D-lyxose ketol-isomerase is an enzyme that interconverts the sugars D-lyxose and D-xylulose. The site considered here comprises one face of a helix near its N-terminus and the loops and strands beside it. A 93-residue minibinder meets this surface chiefly through its fourth helix.

Target sequence: MMTKEEVAYWRQQAADALNVAGIVIREDEAAEIEIADFGLGQFVQTGLAVLVYVNTARVCAKELVMVPGQTCPEHRHPTVGDATGKEETFRCRWGEVYLVVPGEPTAAPRAKPPASREHTYTVMREVVLKPGDQYTLMPDTLHWFQAGPQGAIVSEFSTTSTDERDVFTDPEIERAPQVEG

Starting binder: SGGIKYTKEELKAKLEKGLGVPVPDEISDKIADILQPMMFEEEPDLQLLIEKAEKLLAEVEKSDVKYKSEIMNGIPTVIWRAKTLKIVEEQAQ

Backbone model:
């Protein structure tokens, strides 16, 4: 479980990375960057920094900031009742990100599931996104993603985001775990 | 809290927590020797710290250290932090 000091630290690192990449953000946006460790307490290995520009009834825009080799675990955005699941487009803005989706497994993938958690990563078709590349995920598509060796910044453009409704393959994951301190 | 430098033991504990595995003192001491100047000196030699971190990465890569894969995940982030800070400081000039 991350402390308030650890969250503040990684929030500042994410804000600095956005600035270095030439992505202008306001101080109030930087102060609210979410630092997600998925309840695992291993942020560098499995984690995600998320800045939300806007999330309305119709659209959401985010920046995802990832340290080298960091993994966002396998999940899907389900349709819940009449609420259609999130359709989202990942656009790589800096570094590179390996987006892994259903289909024929990639023979020599760059991404590797985190050690000791391999059994919770079931899709293996790798899509390499370099700056300017993008990929659109339809609702309910299992996916995970991992930053390349220099890290990554990914803009996410989507329909309404309801992260609390995400369904993770790993049953130990908490999308919004409590912060100590 | 604010204003107090982290010791090598504290940095080792934070590193081990983040990686989920123990890290030998030889490696964690070298990581701390990079992190402490970067975090606490007014004008650290960031290029030298980047070079030290890259050398350490290569040494761990060639070694048979227990938990090598997990330890290898942490060192690129140290390099990333130093490179990011170097650019931020250059932009401020």
């Amino acid at each position: 479980m991350m402390t308030k000091e650890e969250v503040a630290y990684w929030r500042q690192q994410a804000a600095d990375a956005l600035n270095v990449a030439g992505i202008v953000i306001r101080e109030d946006e930087a102060a609210e960057i979410e630092i997600a460790d998925f309840g695992l307490g291993q942020f560098v290995q499995t984690g995600l920094a998320v800045l939300v520009y806007v999330n309305t009834a119709r659209v959401c825009a985010k920046e995802l900031v990832m340290v080298p080799g960091q993994t966002c675990p396998e999940h899907r955005h389900p349709t819940v009742g009449d609420a259609t699941g999130k359709e989202e487009t990942f656009r790589c803005r800096w570094g590179e990100v390996y987006l892994v989706v259903p289909g024929e497994p990639t023979a020599a993938p760059r991404a590797k599931p985190p050690a000791s958690r391999e059994h919770t990563y079931t899709v293996m078709r790798e899509v390499v996104l370099k700056p300017g590349d993008q990929y659109t995920l339809m609702p309910d598509t299992l996916h995970w993603f991992q930053a390349g060796p220099q890290g990554a910044i990914v803009s996410e453009f989507s329909t309404t985001s309801t992260d609390e409704r995400d369904v993770f393959t790993d049953p130990e994951i908490e999308r919004a775990p409590q912060v100590e301190g | 809290s604010g204003g107090i430098k982290y010791t090598k033991e504290e940095l080792k504990a934070k590193l081990e927590k983040g990686l989920g595995v123990p890290v030998p003192d030889e490696i964690s001491d070298k990581i701390a020797d990079i992190l402490q100047p970067m975090m606490f000196e007014e004008e650290p030699d960031l290029q030298l710290l980047i070079e030290k971190a890259e050398k350490l990465l290569a040494e761990v890569e060639k070694s048979d250290v227990k938990y090598k894969s997990e330890i290898m995940n942490g060192i690129p982030t140290v390099i990333w932090r130093a490179k990011t800070l170097k650019i931020v400081e250059e932009q401020a000039q």

Every structure and every effect on binding described here is computed by a model, not measured.

At the outset, binder residues Pro76, Thr77 and Trp80 cover a largely nonpolar patch around the target's Val67 and Pro68. Arg81, Thr84, Ile87, Val88 and Gln91 of the binder follow the target helix from Tyr9 to Val20, while Lys17, on binder helix 1, pairs with the target's Glu6. Each trial makes one mutation in the running best, initially the starting binder, and only improvements are carried forward.

## Trial 1: R81N

R81N leaves the design a far weaker binder in the prediction. Arg81, on helix 4, lies against the target's Tyr9 and hydrogen-bonds to it; with asparagine, the model cannot place the binder reliably. The short amide probably lacks the reach and hydrocarbon surface to cover an aromatic ring.

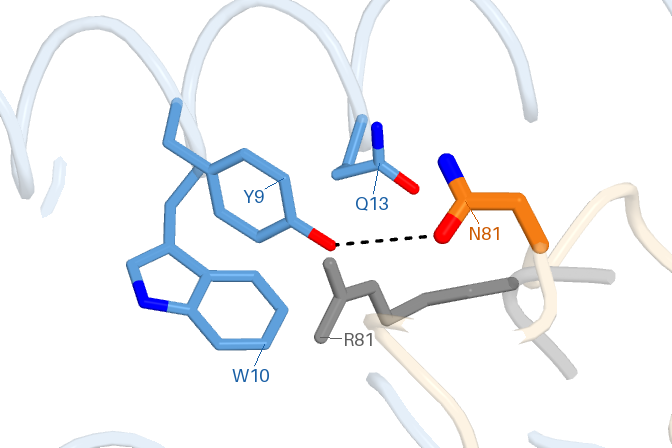
R81N is shown with the old side chain in gray, the new one in orange, and target residues Tyr9, Trp10 and Gln13 in blue. Here and below, any dashes link polar atoms that lie close in one sampled model; the text counts only contacts that most of the models share.

## Trial 2: V88K

For V88K, the model expects binding to rise. Val88, on helix 4, rests against the target's Asp16 but offers nothing to its charge. Lysine preserves the packing and adds a salt bridge to the carboxylate, the likely source of the gain. V88K joins the running best.

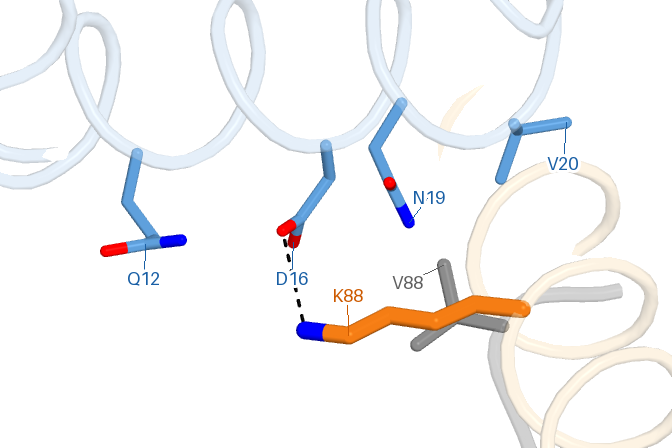
V88K is shown with target residues Gln12, Asp16, Asn19 and Val20.

## Trial 3: Q91E

The takeaway for Q91E is that predicted binding deteriorates. Gln91, near the end of helix 4, hydrogen-bonds to the backbone of the target's Val20, whereas glutamate only grazes that residue. A carboxylate cannot donate a hydrogen bond, and its charge may be unwelcome near the target's backbone carbonyls.

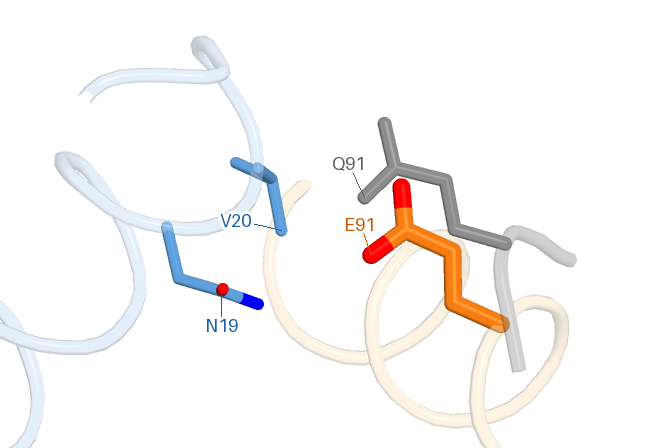
Q91E appears beside target residues Asn19 and Val20.

## Trial 4: R81L

R81L makes the design a stronger binder, as modelled. In the current complex, Arg81 only brushes the target's Tyr9 and Gln13. Leucine settles against both and also reaches Trp10, which suggests that a compact hydrophobic group suits this aromatic surface better than a flexible, charged one. The running best now carries R81L and V88K.

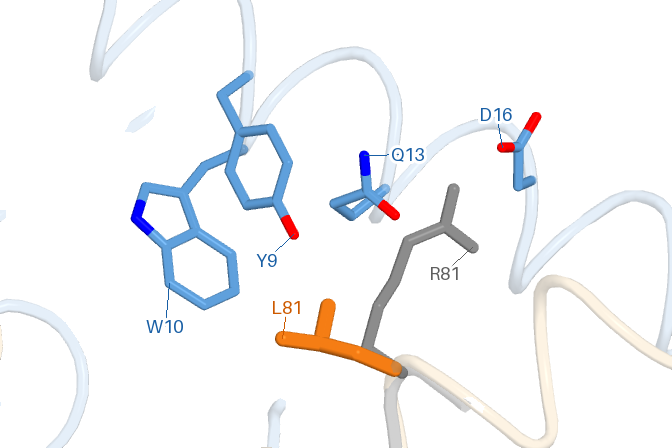
R81L is shown with target residues Tyr9, Trp10, Gln13 and Asp16.

## Trial 5: L81S

With L81S, binding is expected to fall. Serine forms a hydrogen bond to the target's Gln13 but gives up leucine's packing against Tyr9, Trp10 and Gln13. Taken with the asparagine result, this implies that a small polar group at position 81 is a poor substitute for nonpolar coverage. Leu81 stays.

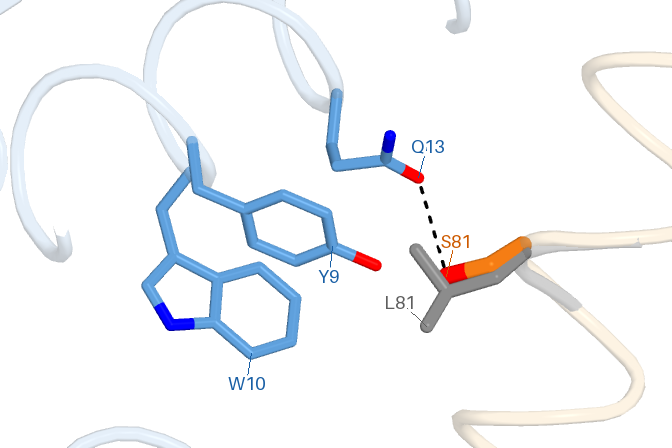
L81S appears beside target residues Tyr9, Trp10 and Gln13.

## Trial 6: L19Y

The verdict on L19Y is that predicted binding holds steady. Leu19, on helix 1, makes glancing contact with the target's Gln42 and Gln45, and tyrosine skims only Gln42. Neither the ring nor its hydroxyl finds a firm partner, and leucine is retained.

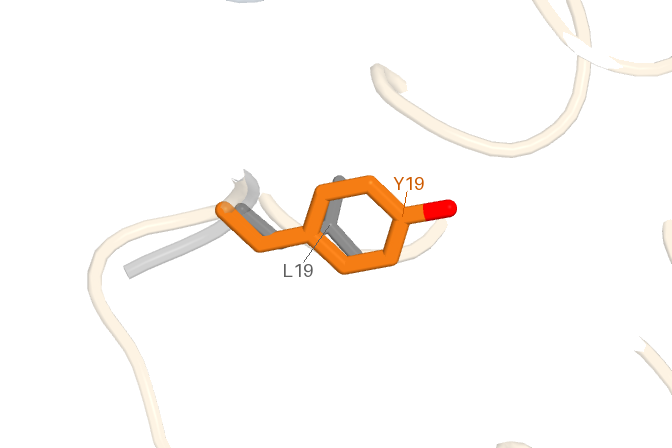
L19Y is shown alone, with no target residue near enough to be drawn.

## Trial 7: Y6D

Y6D leaves the design about as good a binder in the model. Tyr6 lies in a loop near the binder's N-terminus and scarcely meets the target's Glu5; aspartate makes no lasting contact. There is apparently little here to lose, and the mutation is not kept.

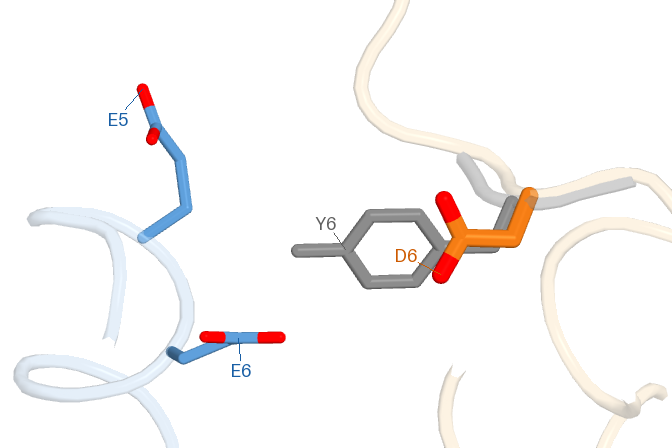
Y6D is shown with target residues Glu5 and Glu6.

## Trial 8: Q91S

For Q91S, the model expects binding to hold. Gln91 lies against the target's Val20 and bonds to its backbone, while the shorter serine has no stable partner on the target. That hydrogen bond therefore seems dispensable, and the earlier penalty for glutamate more plausibly reflects its negative charge. Gln91 remains.

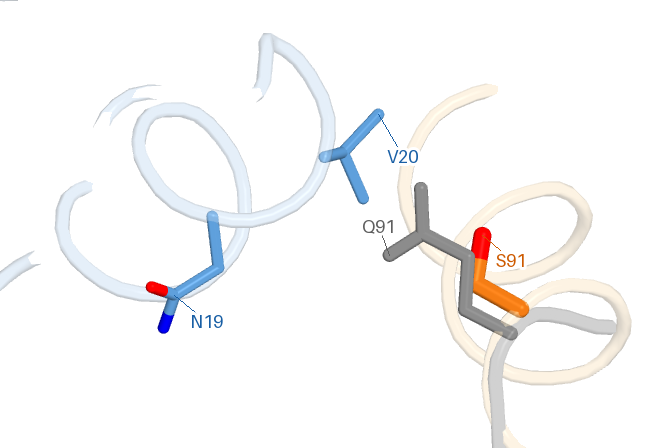
Q91S appears beside target residues Asn19 and Val20.

## Trial 9: T77F

The takeaway for T77F is that predicted binding deteriorates sharply. Thr77, on helix 4, fits among the target's Trp10, Val44 and Val67; the phenylalanine variant yields no trustworthy arrangement of the two proteins. Although these neighbours are hydrophobic, the space between them is probably too tight for a rigid ring.

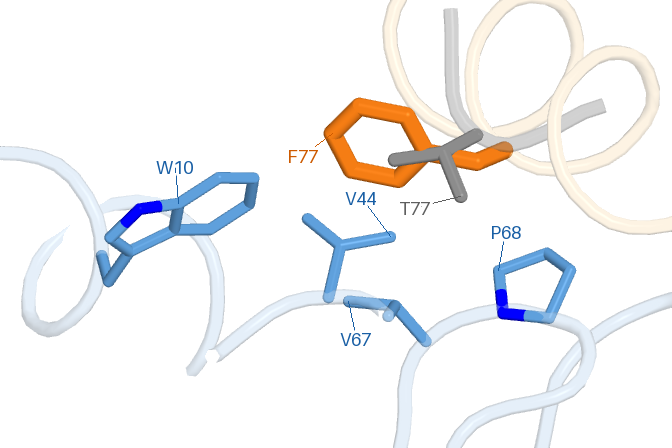
T77F is shown with target residues Trp10, Val44, Val67 and Pro68.

## Trial 10: W80N

W80N leaves the design a much weaker binder by prediction. From helix 4, Trp80 spans Gln13 and Ala17 on the target helix and Val67 and Pro68 on the adjoining loop. With asparagine, the binder's placement becomes uncertain. The broad indole likely serves as an anchor across both elements, a role that a small amide cannot fill.

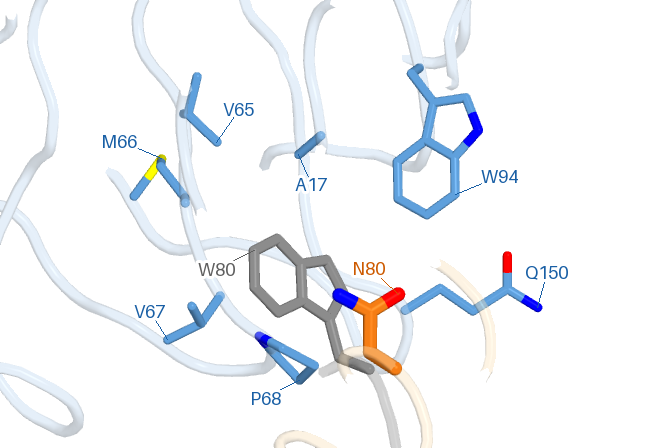
The W80N variant is laid onto the earlier design's pose, among target residues including Ala17, Val67, Pro68 and Trp94.

## Trial 11: G18A

With G18A, binding is expected to stay about level. Gly18, on helix 1, lightly touches the target's Gln42 and Gln45. Alanine grazes the same loop from Gly41 to Val44, so the added methyl group seems to be tolerated without becoming usefully buried. Glycine is retained.

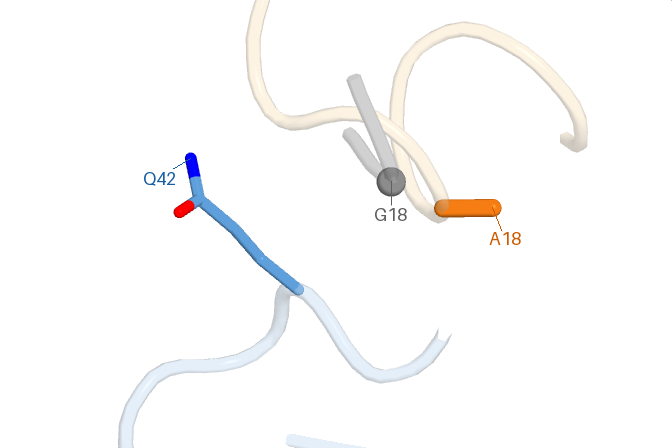
G18A appears beside target residue Gln42.

## Trial 12: P76N

The verdict on P76N is that predicted binding improves. Proline and asparagine both rest on the target's Pro68, so the local contact does not explain the gain. Elsewhere, binder Gly18 acquires backbone-to-backbone hydrogen bonds with the target's Val44 and Gln45, and binder Leu19 closes onto Val44, although Gln91 loses its bond to the target's Val20.

Proline lacks a backbone NH and can distort a helix. Removing it may relax helix 4 and let helix 1 sit closer to the target loop. P76N joins R81L and V88K in the running best.

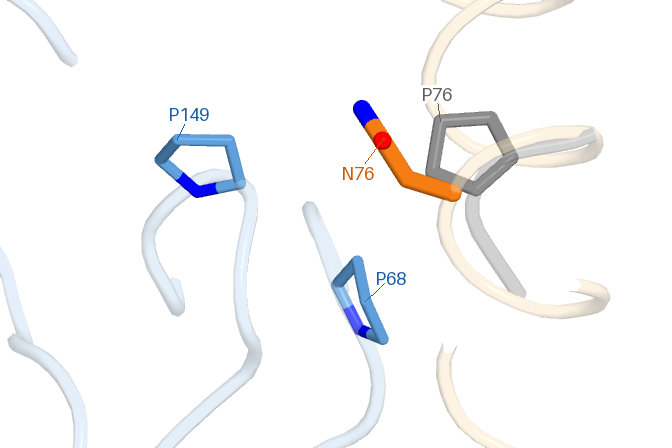
P76N is shown with target residues Pro68 and Pro149.

## Trial 13: G20Q

G20Q makes the design a weaker binder, as modelled. Gly20, in the loop after helix 1, hardly meets the target's Gln42 and Gln45, whereas glutamine presses against both. In exchange, the target's Val44 loses its hydrogen bond with binder Gly18 and its packing with Leu19, and binder Ile4 parts from the target's Glu5. The new side chain appears to displace contacts worth more than its own.

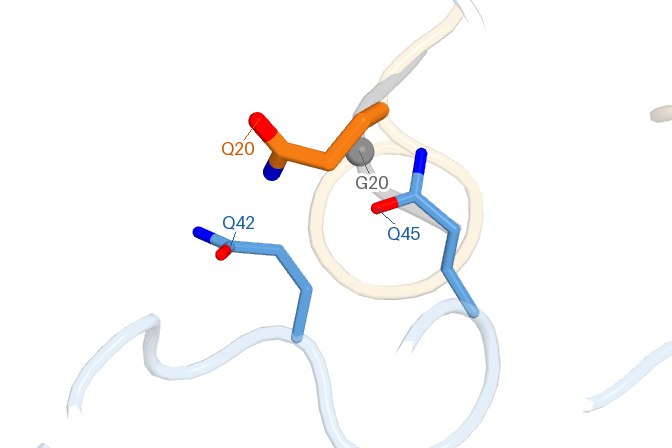
G20Q appears beside target residues Gln42 and Gln45.

## Trial 14: T77Y

For T77Y, the model expects binding to fall. Thr77 now rests on the target's Val67; tyrosine keeps that contact, reaches Trp10 and hydrogen-bonds to Tyr9, while binder Asn76 picks up the target's Pro149. However, binder Gly18 and Leu19 lose their hold on the target's Val44, and Met39, on binder helix 2, leaves Tyr9. As with phenylalanine, the ring is probably too bulky, here wedging neighbouring parts of the interface apart.

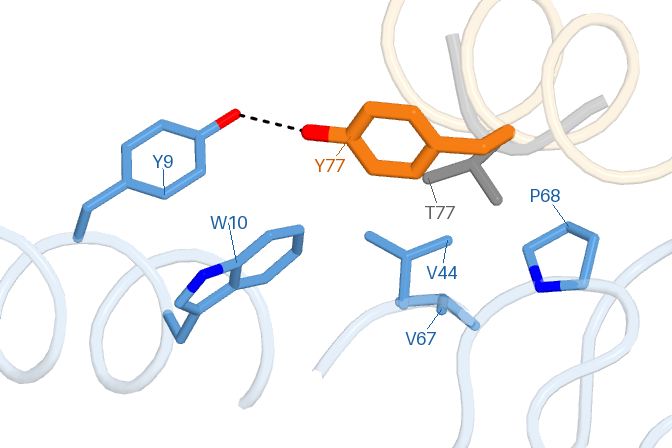
T77Y is shown with target residues Tyr9, Trp10, Val44, Val67 and Pro68.

## Trial 15: N76R

The takeaway for N76R is that predicted binding changes little. Arginine maintains asparagine's contact with the target's Pro68 and extends to Pro149. That such different side chains fare alike supports the inference that the earlier gain comes from removing proline. The running best keeps Asn76.

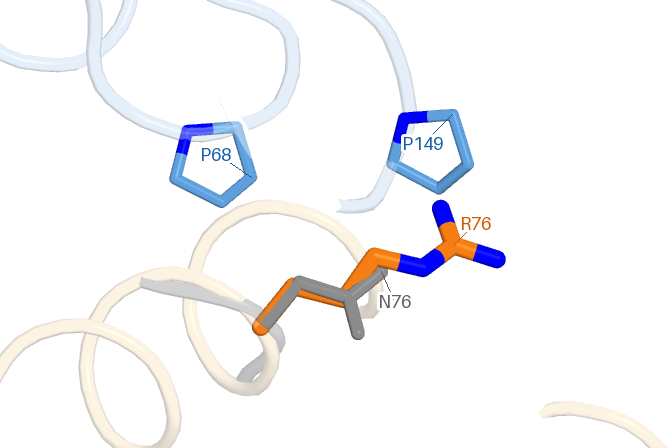
N76R appears beside target residues Pro68 and Pro149.

## Trial 16: Q91R

Q91R leaves the design a comparable binder in the prediction. Gln91 now only skims the target's Asn19 and Val20, while arginine hydrogen-bonds to the backbone of both and lies against Val20. At the rim of the interface, competition from water and the cost of ordering a long side chain may cancel the benefit. The mutation is not kept.

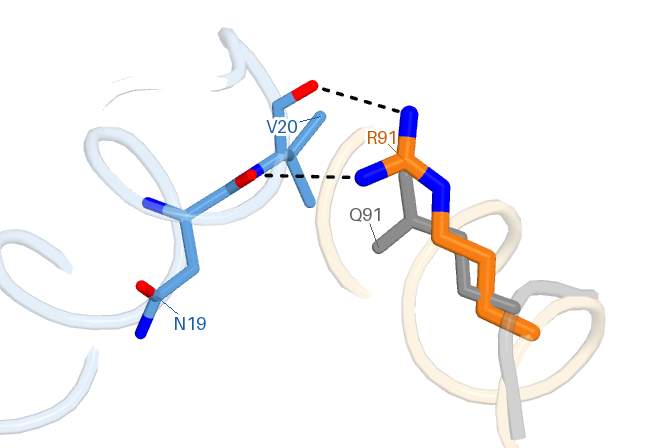
Q91R is shown with target residues Asn19 and Val20.

## Trial 17: E70D

With E70D, binding is expected to hold. Glu70, early in helix 4, forms a salt bridge with the target's Lys112; the shorter aspartate loses it and merely brushes Ala115. This ion pair seems to contribute little, perhaps because it is exposed to solvent. Glu70 remains.

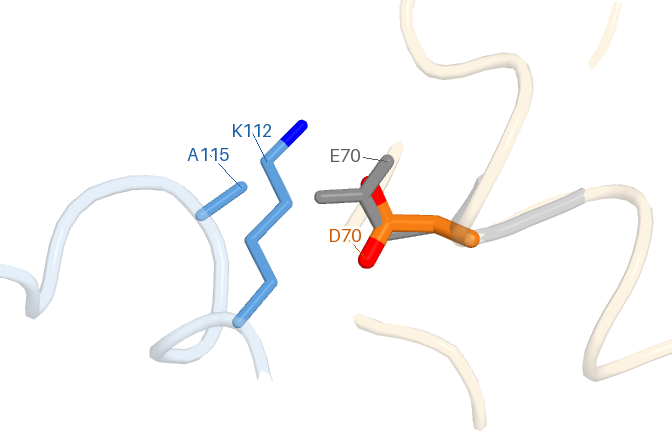
E70D appears beside target residues Lys112 and Ala115.

## Trial 18: G20L

The verdict on G20L is that predicted binding deteriorates greatly. Leucine packs against the target's Gln42 and Gln45, which glycine only grazes, and binder Asn76 gains contact with the target's Pro149. Yet binder Gly18 loses its backbone bonds to both Val44 and Gln45, and Leu19 comes away from Val44. Since polar and nonpolar replacements both disturb this region, the binder loop probably depends on glycine's small size or backbone freedom.

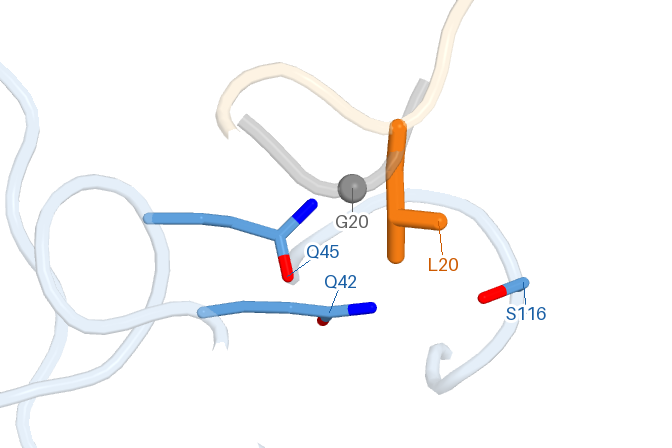
G20L is shown with target residues Gln42, Gln45 and Ser116.

## The resulting design

The best design overall carries P76N, R81L and V88K. It is predicted to bind far better than the starting binder, and its interface is modelled with confidence.

Final sequence: SGGIKYTKEELKAKLEKGLGVPVPDEISDKIADILQPMMFEEEPDLQLLIEKAEKLLAEVEKSDVKYKSEIMNGINTVIWLAKTLKIKEEQAQ

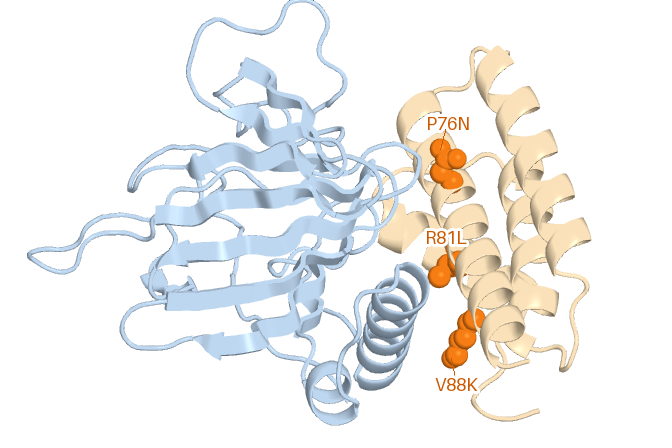
The whole final complex is shown with the target in pale blue, the binder in pale orange and the side chains that differ from the start as orange spheres.

## What the target asks of a binder

The predictions favor an interface carried by binder helix 4. Its core is a broad aromatic residue at 80, bridging the target's helix and Val67–Pro68 loop, flanked by a small residue such as threonine at 77 and a hydrophobic one such as leucine at 81, facing the target's Tyr9 and Trp10. A positive side chain at 88 complements the target's Asp16. Asparagine or arginine is preferred to proline at 76, and glycine is preferred at 20, apparently so that binder Gly18 and Leu19 can engage the target's Val44 and Gln45.

The predictions argue against aromatic rings at binder position 77, short polar groups at 80 or 81, sizeable side chains at 20 and a negative charge at 91. They are largely indifferent to the mutations tried at 6, 18, 19 and 70, and to serine or arginine at 91. On this surface, they give no reward for extra side-chain contact that costs the close backbone fit against the target's Val44 loop.